# Side-chain changes in a minibinder against a TNT domain-containing protein

The starting design is a 94-residue minibinder that sits mainly against loops of its target, a TNT domain-containing protein from Thermomonosporaceae. All structures and outcomes here come from calculation, with nothing measured in the laboratory.

Target: MRVFRRGATSAAIFCLTVVLTGTAASARPDGAGSPRSDACATPSGGSIAEIIKQAQACSEEAVRPQGVPQSADAVAAAVKDALHAQPQVCGPPYVHGDPRLGPVHLPRTGYFGYLLRGYIRYGGLSPSEFLYQYWDENKVPAPDWRYPPDDGFTHELKDINSRPERSRVTLHVGQYIDRFGAETGRFLSPGGASFPSRALPPDSLNTRADDPAHLCNYHLYRVKHRFDVDGGPAEPAFQQRGRGLQYVLVGAYVPGAPSRLSVQWLADNGFLERVY

Starting design: MSDDLRERIEDELRELLEKFGLPEDNVGVGDADDDTVELEADKEHFPETIARAFLREAWDLGLEIDRSYSNQDDYDLFFRPRDDSERTFEDRYR

A model of the two together, with the target as the first chain:
Amino acid sequence: MRVFRRGATSAAIFCLTVVLTGTAASARPDGAGSPRSDACATPSGGSIAEIIKQAQACSEEAVRPQGVPQSADAVAAAVKDALHAQPQVCGPPYVHGDPRLGPVHLPRTGYFGYLLRGYIRYGGLSPSEFLYQYWDENKVPAPDWRYPPDDGFTHELKDINSRPERSRVTLHVGQYIDRFGAETGRFLSPGGASFPSRALPPDSLNTRADDPAHLCNYHLYRVKHRFDVDGGPAEPAFQQRGRGLQYVLVGAYVPGAPSRLSVQWLADNGFLERVY
Amino acid sequence: MSDDLRERIEDELRELLEKFGLPEDNVGVGDADDDTVELEADKEHFPETIARAFLREAWDLGLEIDRSYSNQDDYDLFFRPRDDSERTFEDRYR
């Protein structure tokens, strides 16, 4: 019962079985050694629906597919395995003692190693070159990463002045979605999406001191009540390939939600089940 | 700092939040340590232009940032009383 390819059984009034919505991955080449450029390449046109399907395929790109843990017990086992392999994984120390540069110890095996498949942390830049390019020391009110504009969606013509490539999409009951970030945030991915396809900065992998139970600041959810989001490909950034599918929460899409909608509100109000 | 001074700084920051129409649900004021008062602000409601205007008002109240941090979703801003130097707002926040 695969999350991203799963047809979900509909409610009783929907006698039709849930139609698989993200089916692009069905045409995979011969397992190991699959070319990766096609799924994450800049699309050569097509409808927004086709662009979103391609972004989903980019998120799922791997040598071997692996499903997300389906229960809290399965997540606990994955966490235990990661800590047995590397007791300091995703915690201090940080590269050059700098939390911006991320943890020295990254997961390499098991589910957490799978999440980081294909990750090369500075994409060939030195740590100093990386910070010079992507960190804005002079940003007000605080030094910060140079995040791409427009919620980090790609743009139609590779031009900041063209439209962002996003559409209103429905997340369905039974889908798994995840994030590297606190529940106060608005950004998620299809469950198990590769970290490079998310185009996140290295400190997204830091286990938070105030939330040490979430290894690598990773959170996993199952959709319990359908809701709409903005969906589309993530702009390449932070030396990462990007172009994986991202979901951005929009309060106006969810009746009764606050204007600034967070993962926390959705979990607290029955839209998401906290798997991790 | 004294508990009385801390409470005043917290009240002033909360009044500024109200003046700027910022919901406390997405921007909080609290105690970070003995020498500063923390303001946690989600980035969606605290873009650079709003943040700069807010910091100018805080400056006029005698407050400056001691230190600040950011993550994917939030700013953590730690305010302290300004010293008596002749620095301007522009000297502090280019």

The binder's Phe46, Glu48, Ala51, Arg52, Leu55, Ser68, Tyr75 and Leu77 gather around the target's Val140, Pro141 and Ala142. Binder Lys43 and Ser70 engage target Asp144, while binder Asp42 rests on target Arg260 and binder Asp73 pairs with target Arg179. Each candidate changes the binder and is compared with the parent, the best design so far.

## E44K + D76E

Q: What follows from reversing a loop charge and lengthening an acid on strand 4?

A: Computed binding goes up, and this candidate becomes the parent. Glu44 only grazed the target's Arg186. Lys44 packs against that arginine despite their like charges and forms a salt bridge with target Asp151, which probably explains the gain, though neither change is tested alone. Position 76 has no steady contact either way. The pose shifts, costing binder Ser70 its hydrogen bond to target Asp144.

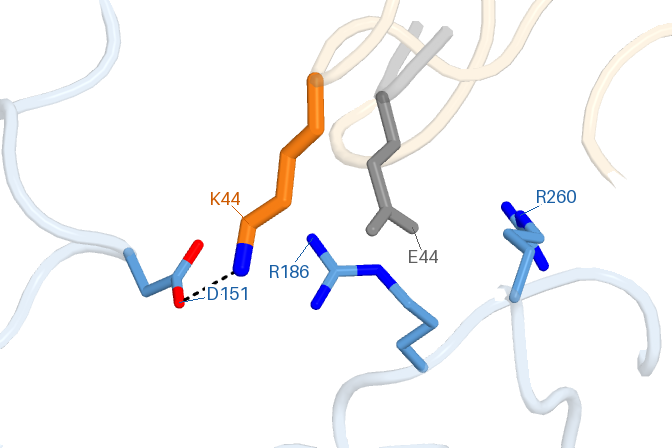
E44K near target Asp151, Arg186 and Arg260, with the old side chain gray, the new one orange and target residues blue. These views use one predicted model apiece and draw its polar contacts as dashes; some don't hold up in repeat predictions, and the text doesn't count them.

## N71A

Q: How does trimming this strand 3 asparagine affect the design?

A: It is expected to reduce affinity, so the parent stays. Asn71 brushed target Asp144 and Tyr147, whereas alanine brushes only Tyr147. As the pose shifts, binder Ser70 regains its hydrogen bond to Asp144 but loses the one to target Pro143, and binder Gln72 loses its backbone hydrogen bond to Tyr147. Asn71 may help position its neighbors.

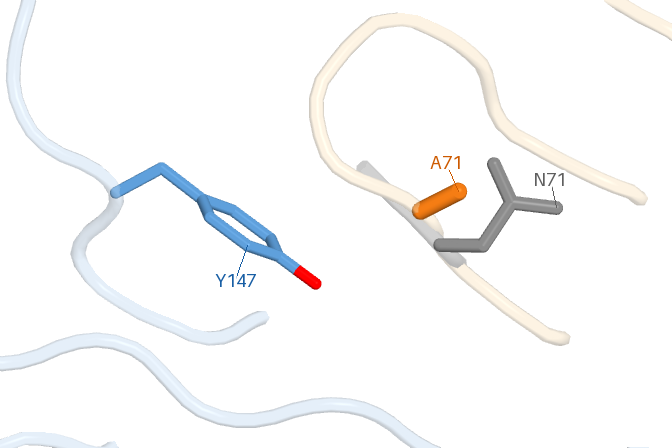
N71A beside target Tyr147.

## N26W + E40L + Y69R

Q: What do a loop tryptophan and a leucine and arginine on the strands bring?

A: Together they are expected to enhance affinity, and all are carried forward. Tyr69 had no steady contact, but Arg69 forms a salt bridge with target Asp210, albeit near the like-charged Arg208. Leu40 packs on target Thr184, which Glu40 scarcely reached. Trp26 gives up the asparagine's hydrogen bonds to target Ser259 and Arg260. The pose shifts, and the credit cannot be divided among the changes.

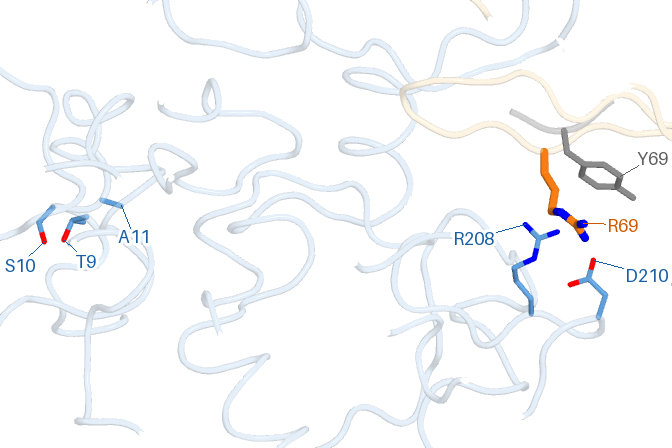
Y69R with target Arg208, Asp210 and Thr9 to Ala11.

## D42S + E48L + L55N

Q: What happens when an acid on strand 2 and two helix 2 residues are replaced?

A: Computed binding goes down sharply, and the parent is kept. Asp42 lay against target Arg260, Glu48 against Val140 and Leu55 against Pro141. The candidate cannot be placed reliably, so its contacts are unknown. Putting polar asparagine against the proline ring is one plausible cost.

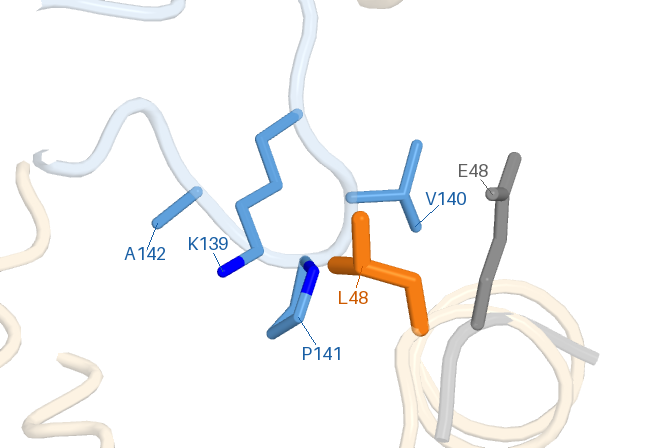
E48L laid onto the parent's pose, beside target Lys139 to Ala142.

## Q72V + Y75D

Q: How does the design fare with valine in a loop and aspartate on strand 4?

A: The pair is expected to reduce affinity greatly and is dropped. Gln72 packed on target Tyr147 and Phe187 and hydrogen-bonded to the backbone of Asp151, while Tyr75 covered target Pro141. No dependable pose emerges. Valine cannot form that side-chain bond and aspartate lacks a ring to lay against proline, so either could be responsible.

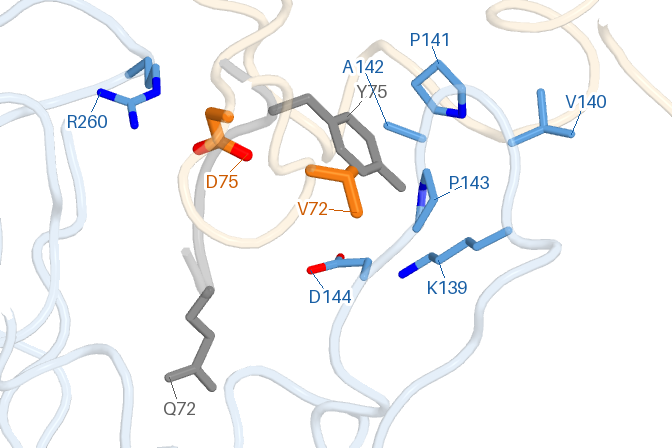
Q72V + Y75D laid onto the parent's pose, with target Lys139 to Asp144 and Arg260.

## E48D + I65E + L77I

Q: What comes of a shorter acid, an added acid and a leucine isomer?

A: Computed binding goes far down, leaving the parent in place. Glu48 packed on target Val140 and Leu77 on Pro141, which Ile65 lightly touched. The new arrangement is too uncertain to read. A charge beside the nonpolar proline, or isoleucine's different branching, might spoil the fit.

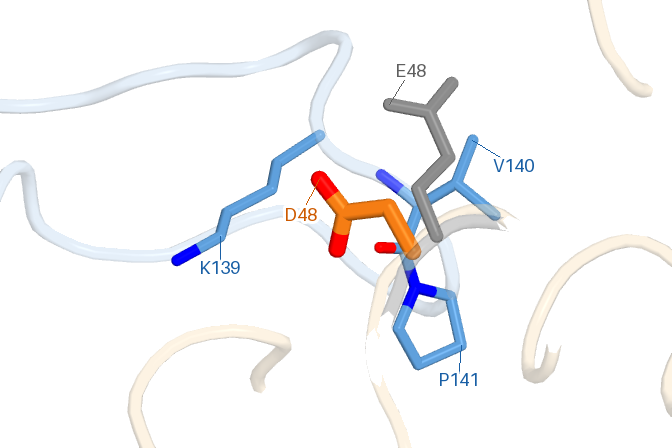
E48D laid onto the parent's pose, near target Lys139, Val140 and Pro141.

## E48D + I65Q + R94F

Q: And if Asp48 comes with glutamine at 65 and a terminal phenylalanine?

A: A large drop in affinity is expected, so these changes are discarded. Asp48 still packs on target Val140, Phe94 joins it more closely than Arg94 did, and Gln65 skims Pro141 and Ala142. Elsewhere, binder Glu76 loses a salt bridge that it makes with target Arg208 in the parent. These contacts do not readily explain so large a loss.

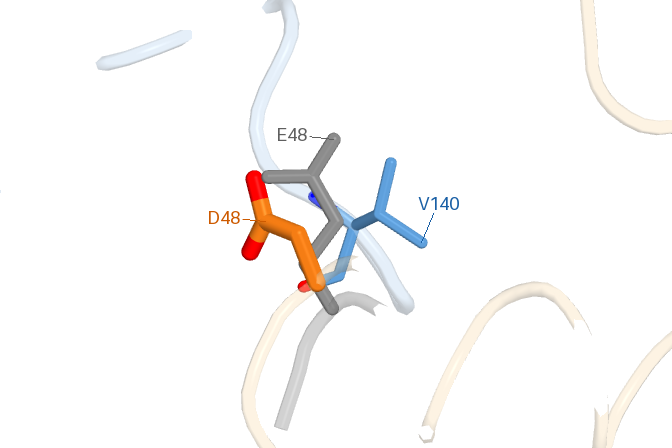
E48D against target Val140.

## A32L + S68P

Q: What is the effect of leucine on strand 1 and proline on strand 3?

A: Computed binding is essentially unchanged, and the parent stands. Position 32 stays out of steady contact. Pro68 packs on target Ala142, which Ser68 only grazed. In the shifted pose, binder Ser70 gains a hydrogen bond to the backbone of target Pro143, while binder Arg69 and Glu76 lose their salt bridges. Gains and losses may cancel.

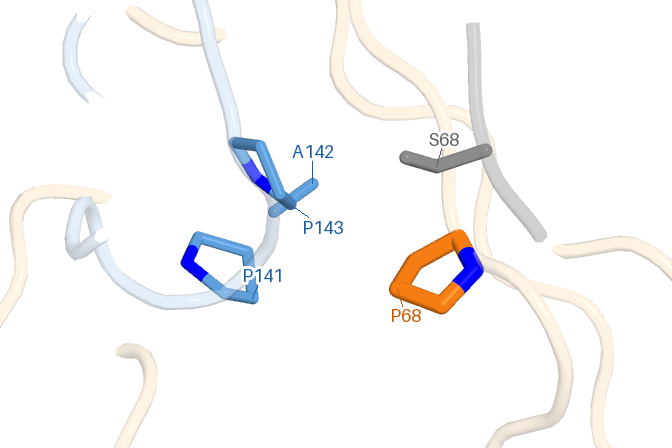
S68P beside target Pro141, Ala142 and Pro143.

## D74M

Q: What happens when methionine replaces an aspartate paired with an arginine?

A: Computed binding goes up substantially, making this the new parent. Asp74 formed a salt bridge with target Arg260, and Met74 packs against that residue instead. The pose shifts: binder Asp25 and Trp26 gain hydrogen bonds to target Ser259, while binder Leu40 leaves target Thr184. Arginine has a hydrocarbon stem that suits methionine, and binder Asp42 and Asp73 pair with its charge in this design, so an acid at 74 may be unnecessary.

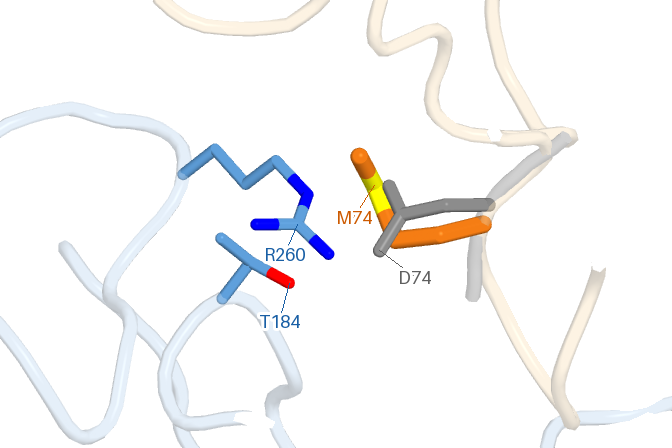
D74M with target Thr184 and Arg260.

## D42E + K44Q + R69H

Q: How does the design respond to a longer acid and the replacement of two basic residues?

A: These changes are expected to reduce affinity markedly and are not kept. Glu42 still packs on target Arg260 but lacks Asp42's salt bridge. Gln44 loses the pairing with target Asp151, and His69 loses that with Asp210, merely brushing Arg208. The pose shifts and the hydrogen bonds to target Ser259 vanish. The lost charge pairs probably contribute.

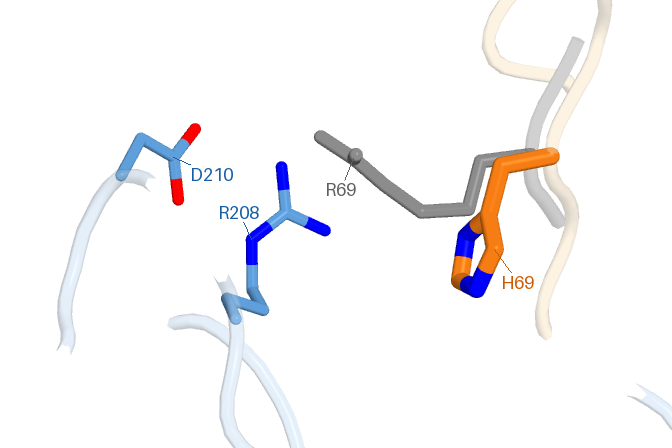
R69H near target Arg208 and Asp210.

## W26Q + K43N + R69Y

Q: What about two loop amides and a return to tyrosine at 69?

A: Computed binding goes down steeply, so the parent remains. Gln26 keeps a hydrogen bond to target Ser259 but loses tryptophan's packing on Ser259 and Arg260. Asn43 and Tyr69 make no steady contact, forfeiting the salt bridges to target Asp144 and Asp210. New packing of binder Met74 on target Thr184 apparently cannot compensate.

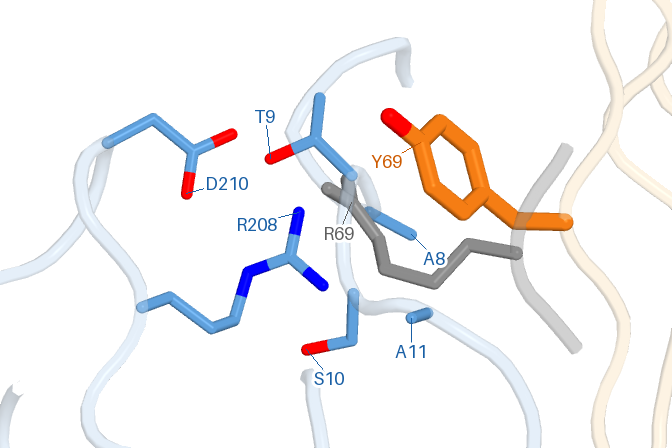
R69Y with target Arg208, Asp210 and Ala8 to Ala11.

## A51F + Y75K

Q: What results from adding a ring on helix 2 and exchanging one for lysine on strand 4?

A: Much lower affinity is expected, and the candidate is set aside. Ala51 and Tyr75 both packed on target Pro141, with the tyrosine also meeting Asp144. No trustworthy pose is found. Phenylalanine may crowd the proline, and lysine, like aspartate earlier, may be a poor substitute for the tyrosine ring.

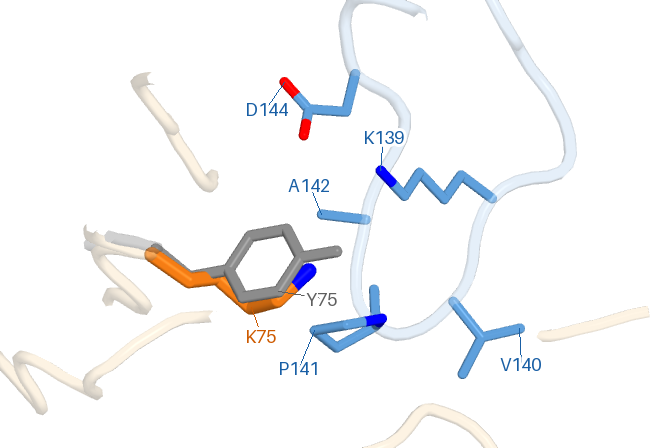
Y75K laid onto the parent's pose, with target Lys139 to Ala142 and Asp144.

## W26Y + D73L

Q: How do a smaller aromatic and an acid-to-leucine change in the loops fare?

A: Computed binding goes down a long way, and neither is retained. Trp26 lay against target Ser259 and Arg260. Asp73 packed on target Arg186 and Phe187 and formed salt bridges with Arg186 and Arg260. The candidate's placement is uncertain, but leucine cannot balance those arginines, making it a likely contributor.

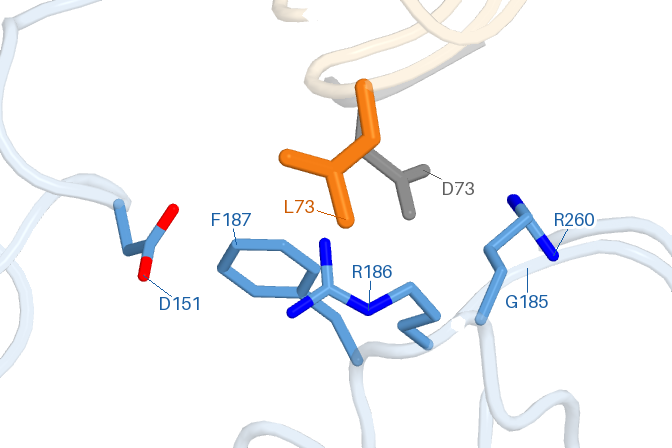
D73L with target Asp151, Gly185 to Phe187 and Arg260.

## M74E + L77V

Q: What do an acid at 74 and a smaller side chain at 77 do?

A: They are expected to reduce affinity considerably, and the parent holds. Glu74 forms a salt bridge with target Arg260 in place of methionine's packing, and Val77 still packs on target Pro141. The pose shifts, and binder Asp25 and Trp26 lose their hydrogen bonds to target Ser259. This echoes the Asp74 design, although valine may share the blame.

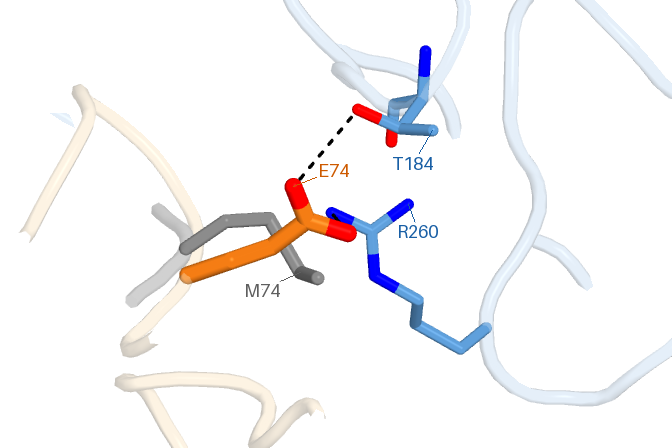
M74E with target Thr184 and Arg260.

## What the target wants from a binder

The best design carries N26W + E40L + E44K + Y69R + D74M + D76E. It has a confidently modelled interface, and its computed binding is far above that of the start.

Final design: MSDDLRERIEDELRELLEKFGLPEDWVGVGDADDDTVELLADKKHFPETIARAFLREAWDLGLEIDRSRSNQDMYELFFRPRDDSERTFEDRYR

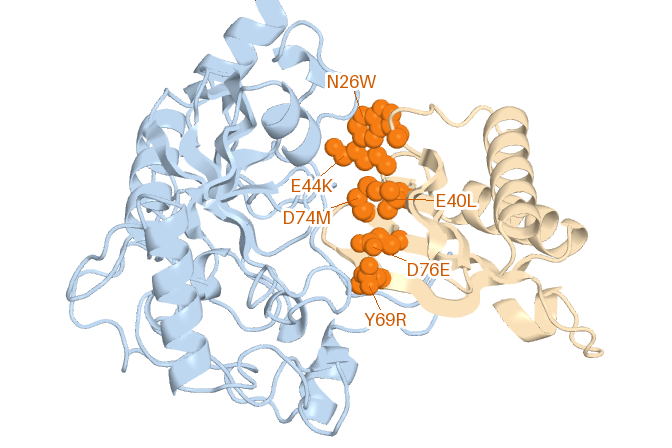
The final complex, with the target pale blue, the binder pale orange and side chains that differ from the start as orange spheres.

The predictions favor a largely nonpolar cradle for target Pro141, built from binder Phe46, small Ala51, Leu55, aromatic Tyr75 and Leu77, with the long Glu48 and Arg52 against target Val140. Around it they favor basic binder residues at 43, 44 and 69, facing target Asp144, Asp151 and Asp210, and acids at 42, 73 and 76, facing target Arg260, Arg186 and Arg208. Binder Asp25 and Trp26 hold target Ser259, and binder Gln72 lies against target Tyr147 and Phe187.

The clearest preferences, from changes made alone, are methionine over aspartate at binder position 74 and asparagine over alanine at 71. Evidence from combined changes is less direct, but it argues against placing charged or polar replacements around target Pro141, enlarging binder Ala51, neutralizing binder Asp73 or removing several salt bridges at once.